The target is uL29, a protein of the large ribosomal subunit, here from Actinomycetes. Its site is mostly helical and mixes exposed aromatic and aliphatic side chains with positively charged ones.

Target sequence: MMAVATADELRSLSGDELVDKLREAKEELFNLRFQAATGQLSNNRRLRAVRRDIAKIYTVMRERELGITGDPALVAGAADDDATQSERA

The binder is an antibody Fv, numbered sequentially along each chain.

Starting heavy and light sequences: VH: QVQLVQSGAEVKKPGASVKVSCKASGYTFTSHLMNWVRQAPRQGLEWMGMIIPEIEEARYAQKFKDRVTMTRDTSTSTVYMELSSLRSEDTAVYYCARDTLDDGSFSLDYWGQGTLVTVSS VL: DIVMTQTPLSLSVTPGQPASISCRSSESLDDDDGFIDLYWYLHKPGQPPQLLIYLASNRYSGVPDRFSGSGSGTDFTLKISRVEAEDVGVYYCMQDNLKQYTFGGGTKVEIK

All structures and binding effects here come from computer models, not measurements. Each design is built on and compared with the best so far, called the incumbent.

The first design makes heavy Leu33Glu in CDR-H1, where the leucine rests against target Phe30 and Arg33. The expectation is that this edit weakens binding. The complex cannot be modelled reliably, but a charged group is plausibly a poor neighbour for the phenylalanine ring. The start remains the incumbent.

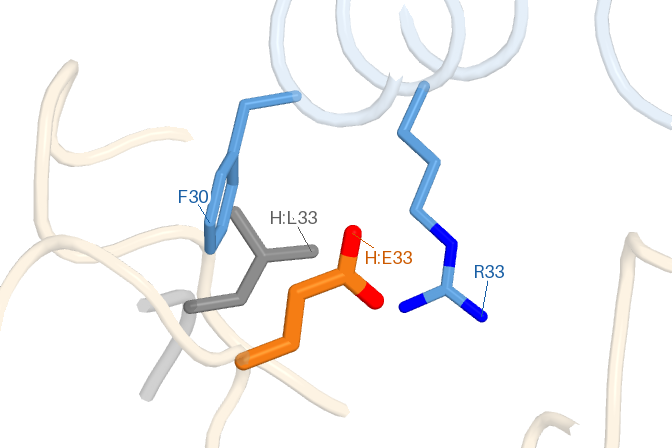
Heavy Leu33Glu beside target Phe30 and Arg33, with the old side chain gray, the new one orange and target residues blue. Throughout, dashed lines are the polar contacts of just the one model drawn; the text goes by what most predictions agree on, which may be fewer bonds.

Heavy Leu33Asp + light Tyr101Phe changes the same leucine and removes a CDR-L3 hydroxyl that hydrogen-bonds to target Arg33. The prediction: binding down against the incumbent. The binder's placement is again uncertain, and either the lost nonpolar contact or the lost hydrogen bond could be responsible.

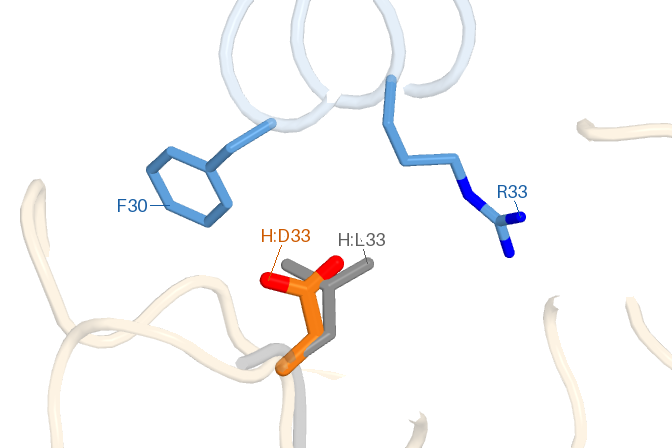
Heavy Leu33Asp, laid onto the earlier design's pose, near target Phe30 and Arg33.

Heavy Asp103Tyr replaces a CDR-H3 aspartate that forms a salt bridge with target Arg62. In this binder, the edit greatly boosts predicted binding, and the design becomes the incumbent. The tyrosine gives up the bridge and lies against target Tyr58, suggesting that covering this aromatic surface is worth more than the ion pair. Other contacts shift too, with the backbone of light Leu98 gaining a hydrogen bond to target Arg33.

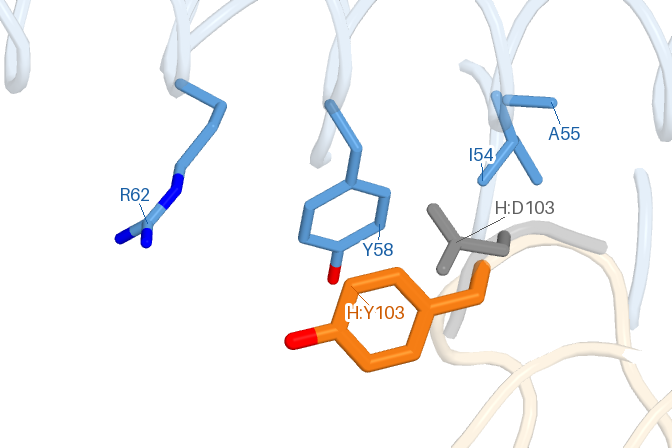
Heavy Asp103Tyr with target Ile54, Ala55, Tyr58 and Arg62.

Heavy Asp99Glu lengthens a CDR-H3 acid paired with target Arg33. With this edit present, the modelled hold on the target stays about the same, so the incumbent stands. Glutamate keeps the salt bridge and also leans against the arginine, while heavy Arg59 loses contacts at target Ala37 and Thr38, perhaps offsetting any benefit.

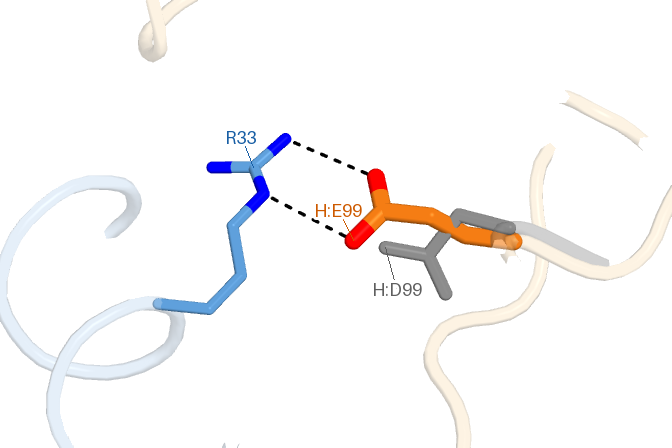
Heavy Asp99Glu beside target Arg33.

Heavy Ser105Trp enlarges a CDR-H3 serine that only grazes target Arg51. The edit is predicted to weaken binding severely. No dependable structure emerges, though the bulky indole may simply have no room in this part of the loop.

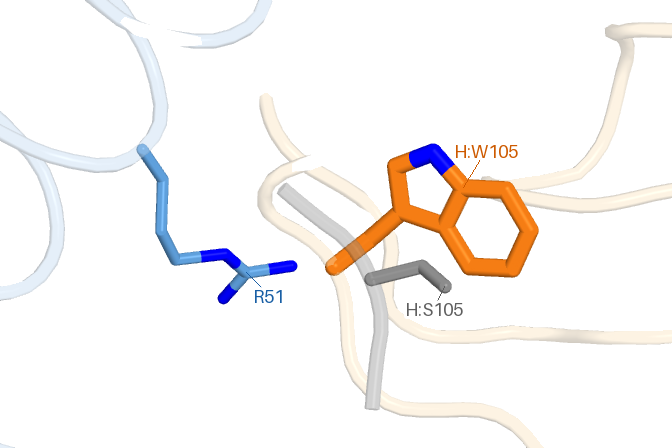
Heavy Ser105Trp beside target Arg51.

Heavy Glu54Lys + Asp99Glu reverses a CDR-H2 charge at the fringe of target Phe30, Asn31 and Phe34, and again lengthens the acid facing target Arg33. The expectation is that the pair strengthens binding, and both edits enter the incumbent. Heavy Lys54 now lies against target Phe30, while heavy Glu99 keeps the salt bridge. Since Asp99Glu alone changes little, the lysine probably supplies the gain, alone or in concert with it. Its long hydrocarbon stem and positive tip both suit an aromatic ring.

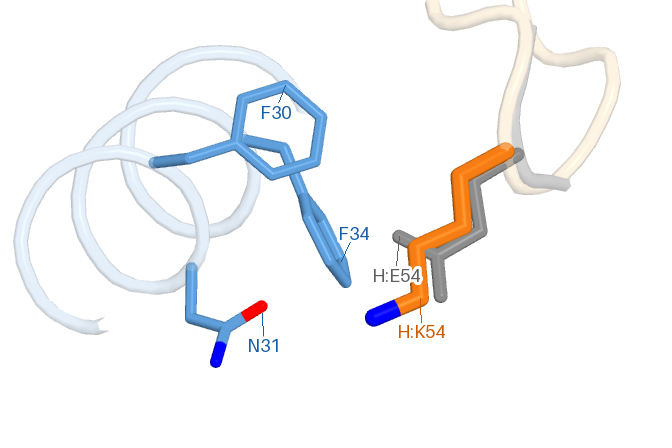
Heavy Glu54Lys with target Phe30, Asn31 and Phe34.

Heavy Leu33Asp + Phe106Glu puts acids in place of the leucine by target Phe30 and a CDR-H3 ring nestled among target Leu29, Arg33, Leu47 and Arg51. The prediction: binding far down against the incumbent. There is no trustworthy pose to inspect, but the nearby arginines apparently cannot repay the combined loss of nonpolar surface.

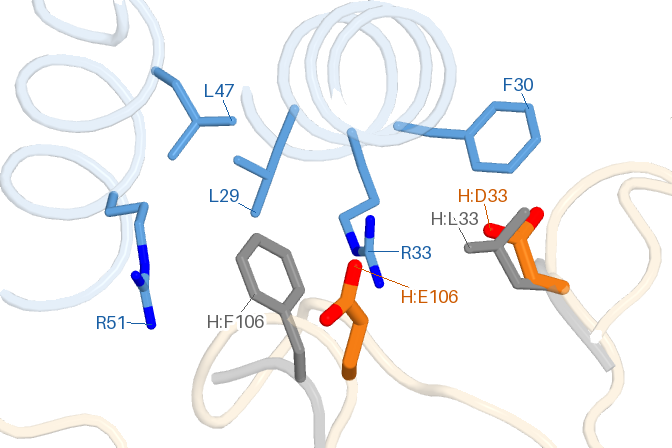
Heavy Leu33Asp + Phe106Glu, laid onto the earlier design's pose, with target Leu29, Phe30, Arg33, Leu47 and Arg51.

Heavy Gly104Trp adds a side chain where the CDR-H3 backbone hydrogen-bonds to target Arg51. In this binder, the edit reduces computed binding. The bond survives and the indole reaches target Ile54, Ala55 and Tyr58, but heavy Leu33 and Lys54 slide from target Phe30 to Phe34, which heavy Ile55 no longer touches. Making room for the ring seems to cost more elsewhere than it earns locally.

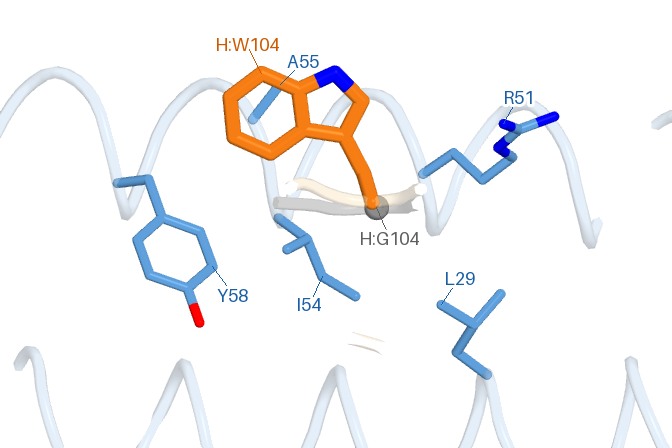
Heavy Gly104Trp with target Leu29, Arg51, Ile54, Ala55 and Tyr58.

Light Asp96Glu extends a CDR-L3 acid that forms a salt bridge with target Arg33. With glutamate there, the binder's grip is expected to hold roughly steady, and the edit is not kept. The bridge persists, suggesting that either length of acid can reach the arginine.

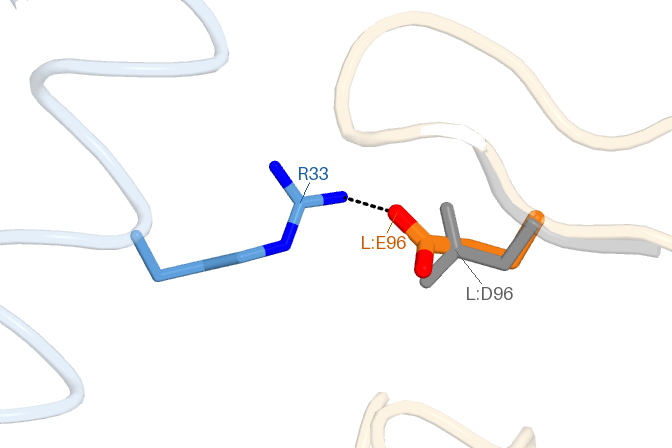
Light Asp96Glu beside target Arg33.

Heavy Ser31Trp + Tyr103Asn changes a CDR-H1 serine that brushes target Phe30, along with the tyrosine against target Tyr58. Together they weaken predicted binding. The tryptophan meets target Glu27 and Phe30, and the asparagine still touches target Tyr58, but heavy Asp102 loses its hydrogen bond to that residue. Losing the tyrosine ring is a plausible cause, although the two effects cannot be separated.

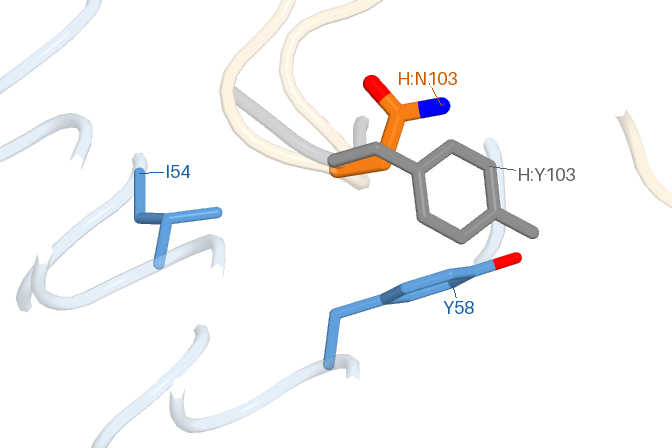
Heavy Tyr103Asn with target Ile54 and Tyr58.

Heavy Arg59Gln replaces a CDR-H2 arginine that hydrogen-bonds to the backbone of target Ala37 and Thr38. The expectation is that binding stays about the same, so the incumbent keeps arginine. Glutamine rests against target Ala37 without those bonds, which implies that they add little.

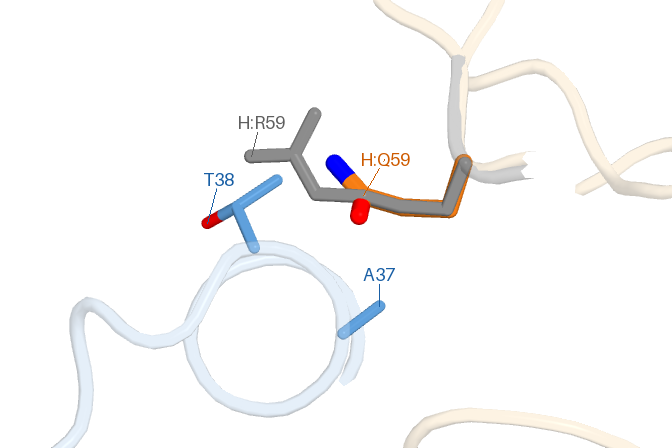
Heavy Arg59Gln, with the old binder laid onto the new pose, near target Ala37 and Thr38.

Heavy Phe106Gln + light Tyr39Asp removes the ring among target Leu29, Arg33, Leu47 and Arg51, as well as a CDR-L1 ring that skims target Arg51. The computed result: binding sharply down against the incumbent. The models settle on no clear arrangement. Glutamine probably fills the nonpolar hollow poorly, and the light-chain edit could also disturb support for the loops.

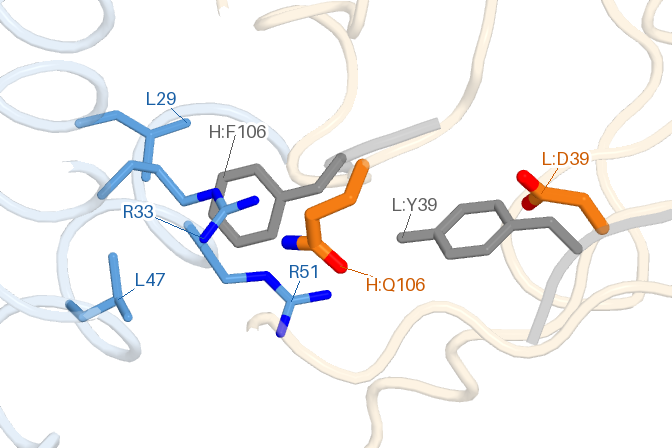
Heavy Phe106Gln + light Tyr39Asp with target Leu29, Arg33, Leu47 and Arg51.

Heavy Glu99Ile removes the acid that lies along target Arg33 and pairs with its charge. In this binder, the edit does not appreciably alter predicted binding, and glutamate stays. Isoleucine makes no consistent target contact, so this salt bridge looks dispensable, perhaps because light Asp96 also pairs with the arginine.

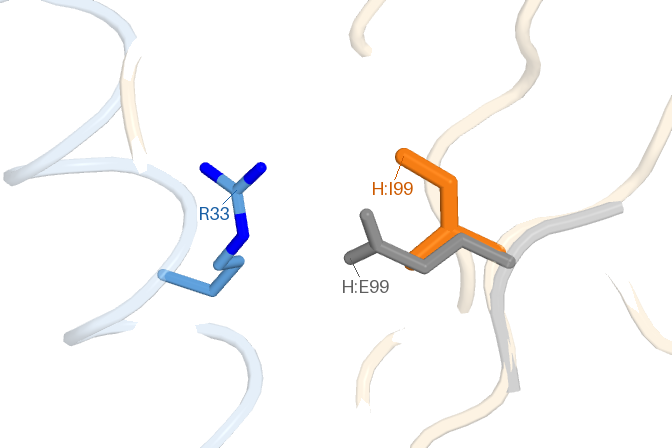
Heavy Glu99Ile beside target Arg33.

Heavy Tyr103Asp + Phe106Trp swaps the tyrosine against target Tyr58 for the starting aspartate and enlarges the ring beside target Leu29 and Leu47. With both present, the modelled hold loosens greatly. Tryptophan keeps the phenylalanine's partners, whereas aspartate scarcely reaches target Tyr58. Given the large effect of Asp103Tyr alone, its reversal could explain the drop, leaving the tryptophan's own effect unknown.

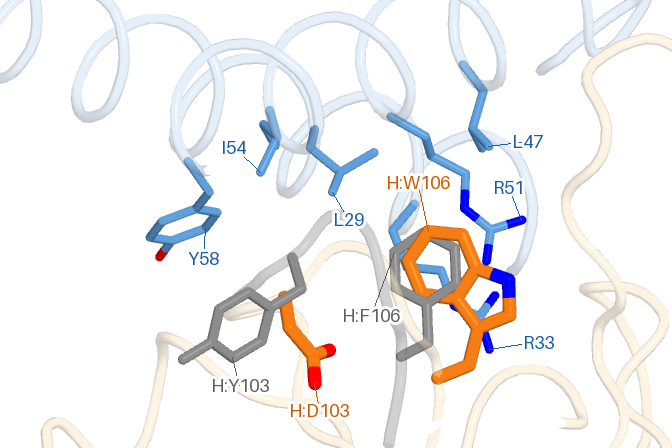
Heavy Tyr103Asp + Phe106Trp with target Leu29, Arg33, Leu47, Arg51, Ile54 and Tyr58.

Heavy Met50Asp + light Leu98Asp alters a CDR-H2 methionine just within reach of target Arg33 and Ala37, and a CDR-L3 leucine that touches target Ala36 and bonds through its backbone to target Arg33. The pair is predicted to weaken binding greatly. Neither aspartate holds a stable target contact, and heavy Arg59 ends up near the like charge of target Arg33. That repulsion and the lost nonpolar packing may both contribute.

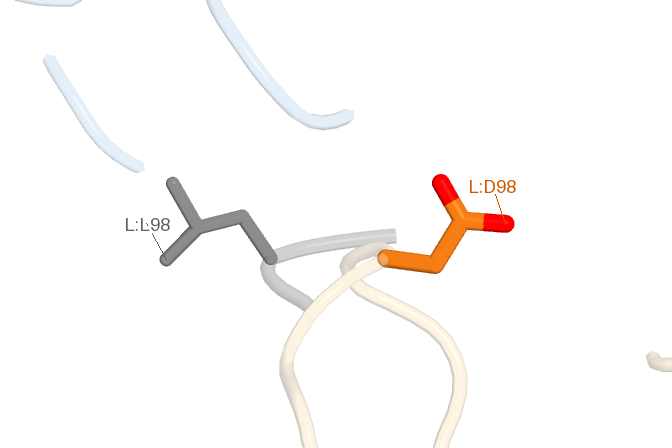
Light Leu98Asp, with the old binder laid onto the new pose and no target residue close enough to draw.

Heavy Ile52Asn puts a polar amide where a CDR-H2 isoleucine meets target Phe34. The expectation is that this strengthens binding, and the design becomes the incumbent. Asparagine touches both target Phe30 and Phe34, heavy Leu33 and Glu57 also reach the latter, and light Leu98 gains a backbone-to-backbone hydrogen bond with target Ala37. Removing the isoleucine's bulk may let the surrounding loops seat more closely.

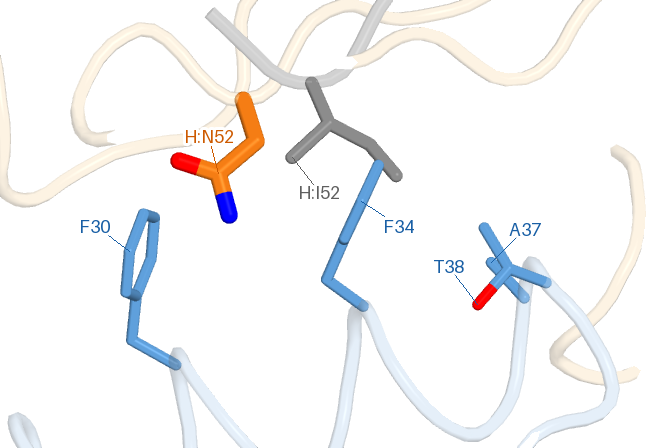
Heavy Ile52Asn with target Phe30, Phe34, Ala37 and Thr38.

Heavy Glu57Val replaces a CDR-H2 glutamate resting against target Phe34. The prediction: binding essentially flat against the incumbent, which stays. Valine touches the same ring, suggesting that the charge here matters little.

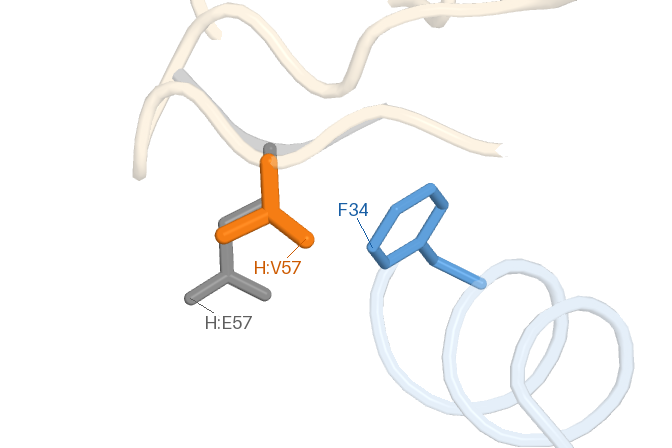
Heavy Glu57Val beside target Phe34.

The best design overall carries heavy Ile52Asn + Glu54Lys + Asp99Glu + Asp103Tyr. Its interface is modelled with confidence, and its predicted binding is far stronger than that of the start.

Final sequences: VH: QVQLVQSGAEVKKPGASVKVSCKASGYTFTSHLMNWVRQAPRQGLEWMGMINPKIEEARYAQKFKDRVTMTRDTSTSTVYMELSSLRSEDTAVYYCARETLDYGSFSLDYWGQGTLVTVSS VL: DIVMTQTPLSLSVTPGQPASISCRSSESLDDDDGFIDLYWYLHKPGQPPQLLIYLASNRYSGVPDRFSGSGSGTDFTLKISRVEAEDVGVYYCMQDNLKQYTFGGGTKVEIK

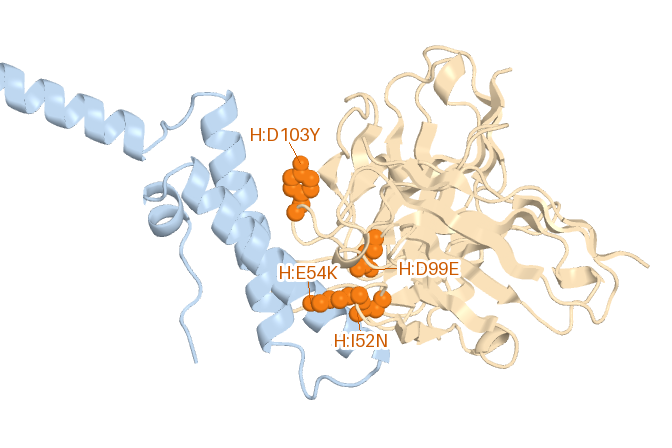
The whole final complex, with the target pale blue, the binder pale orange and side chains that differ from the start as orange spheres.

The predictions favor a binder that covers this target's aromatic and nonpolar surfaces. The clearest preference is for tyrosine at heavy 103, against target Tyr58. Around target Phe30 and Phe34, they favor leucine at heavy 33, asparagine at heavy 52 and probably lysine at heavy 54. Heavy Phe106 appears to anchor the interface between target Leu29 and Leu47, although no design changes it alone.

Acids meet the target's positive charges: heavy Asp102 pairs with target Lys26, light Asp33 with target Arg48 and Arg52, light Asp37 with target Arg51, and light Asp96 with target Arg33. No design removes these charges, so their individual worth is untested. Heavy 57, 59 and 99 tolerate the replacements tried, and light 96 accepts either acid. The predictions argue against tryptophan at heavy 104 or 105, and against trading the hydrophobic residues at heavy 33, 50 and 106 or light 98 for acids in the combinations tried, however positive the site looks.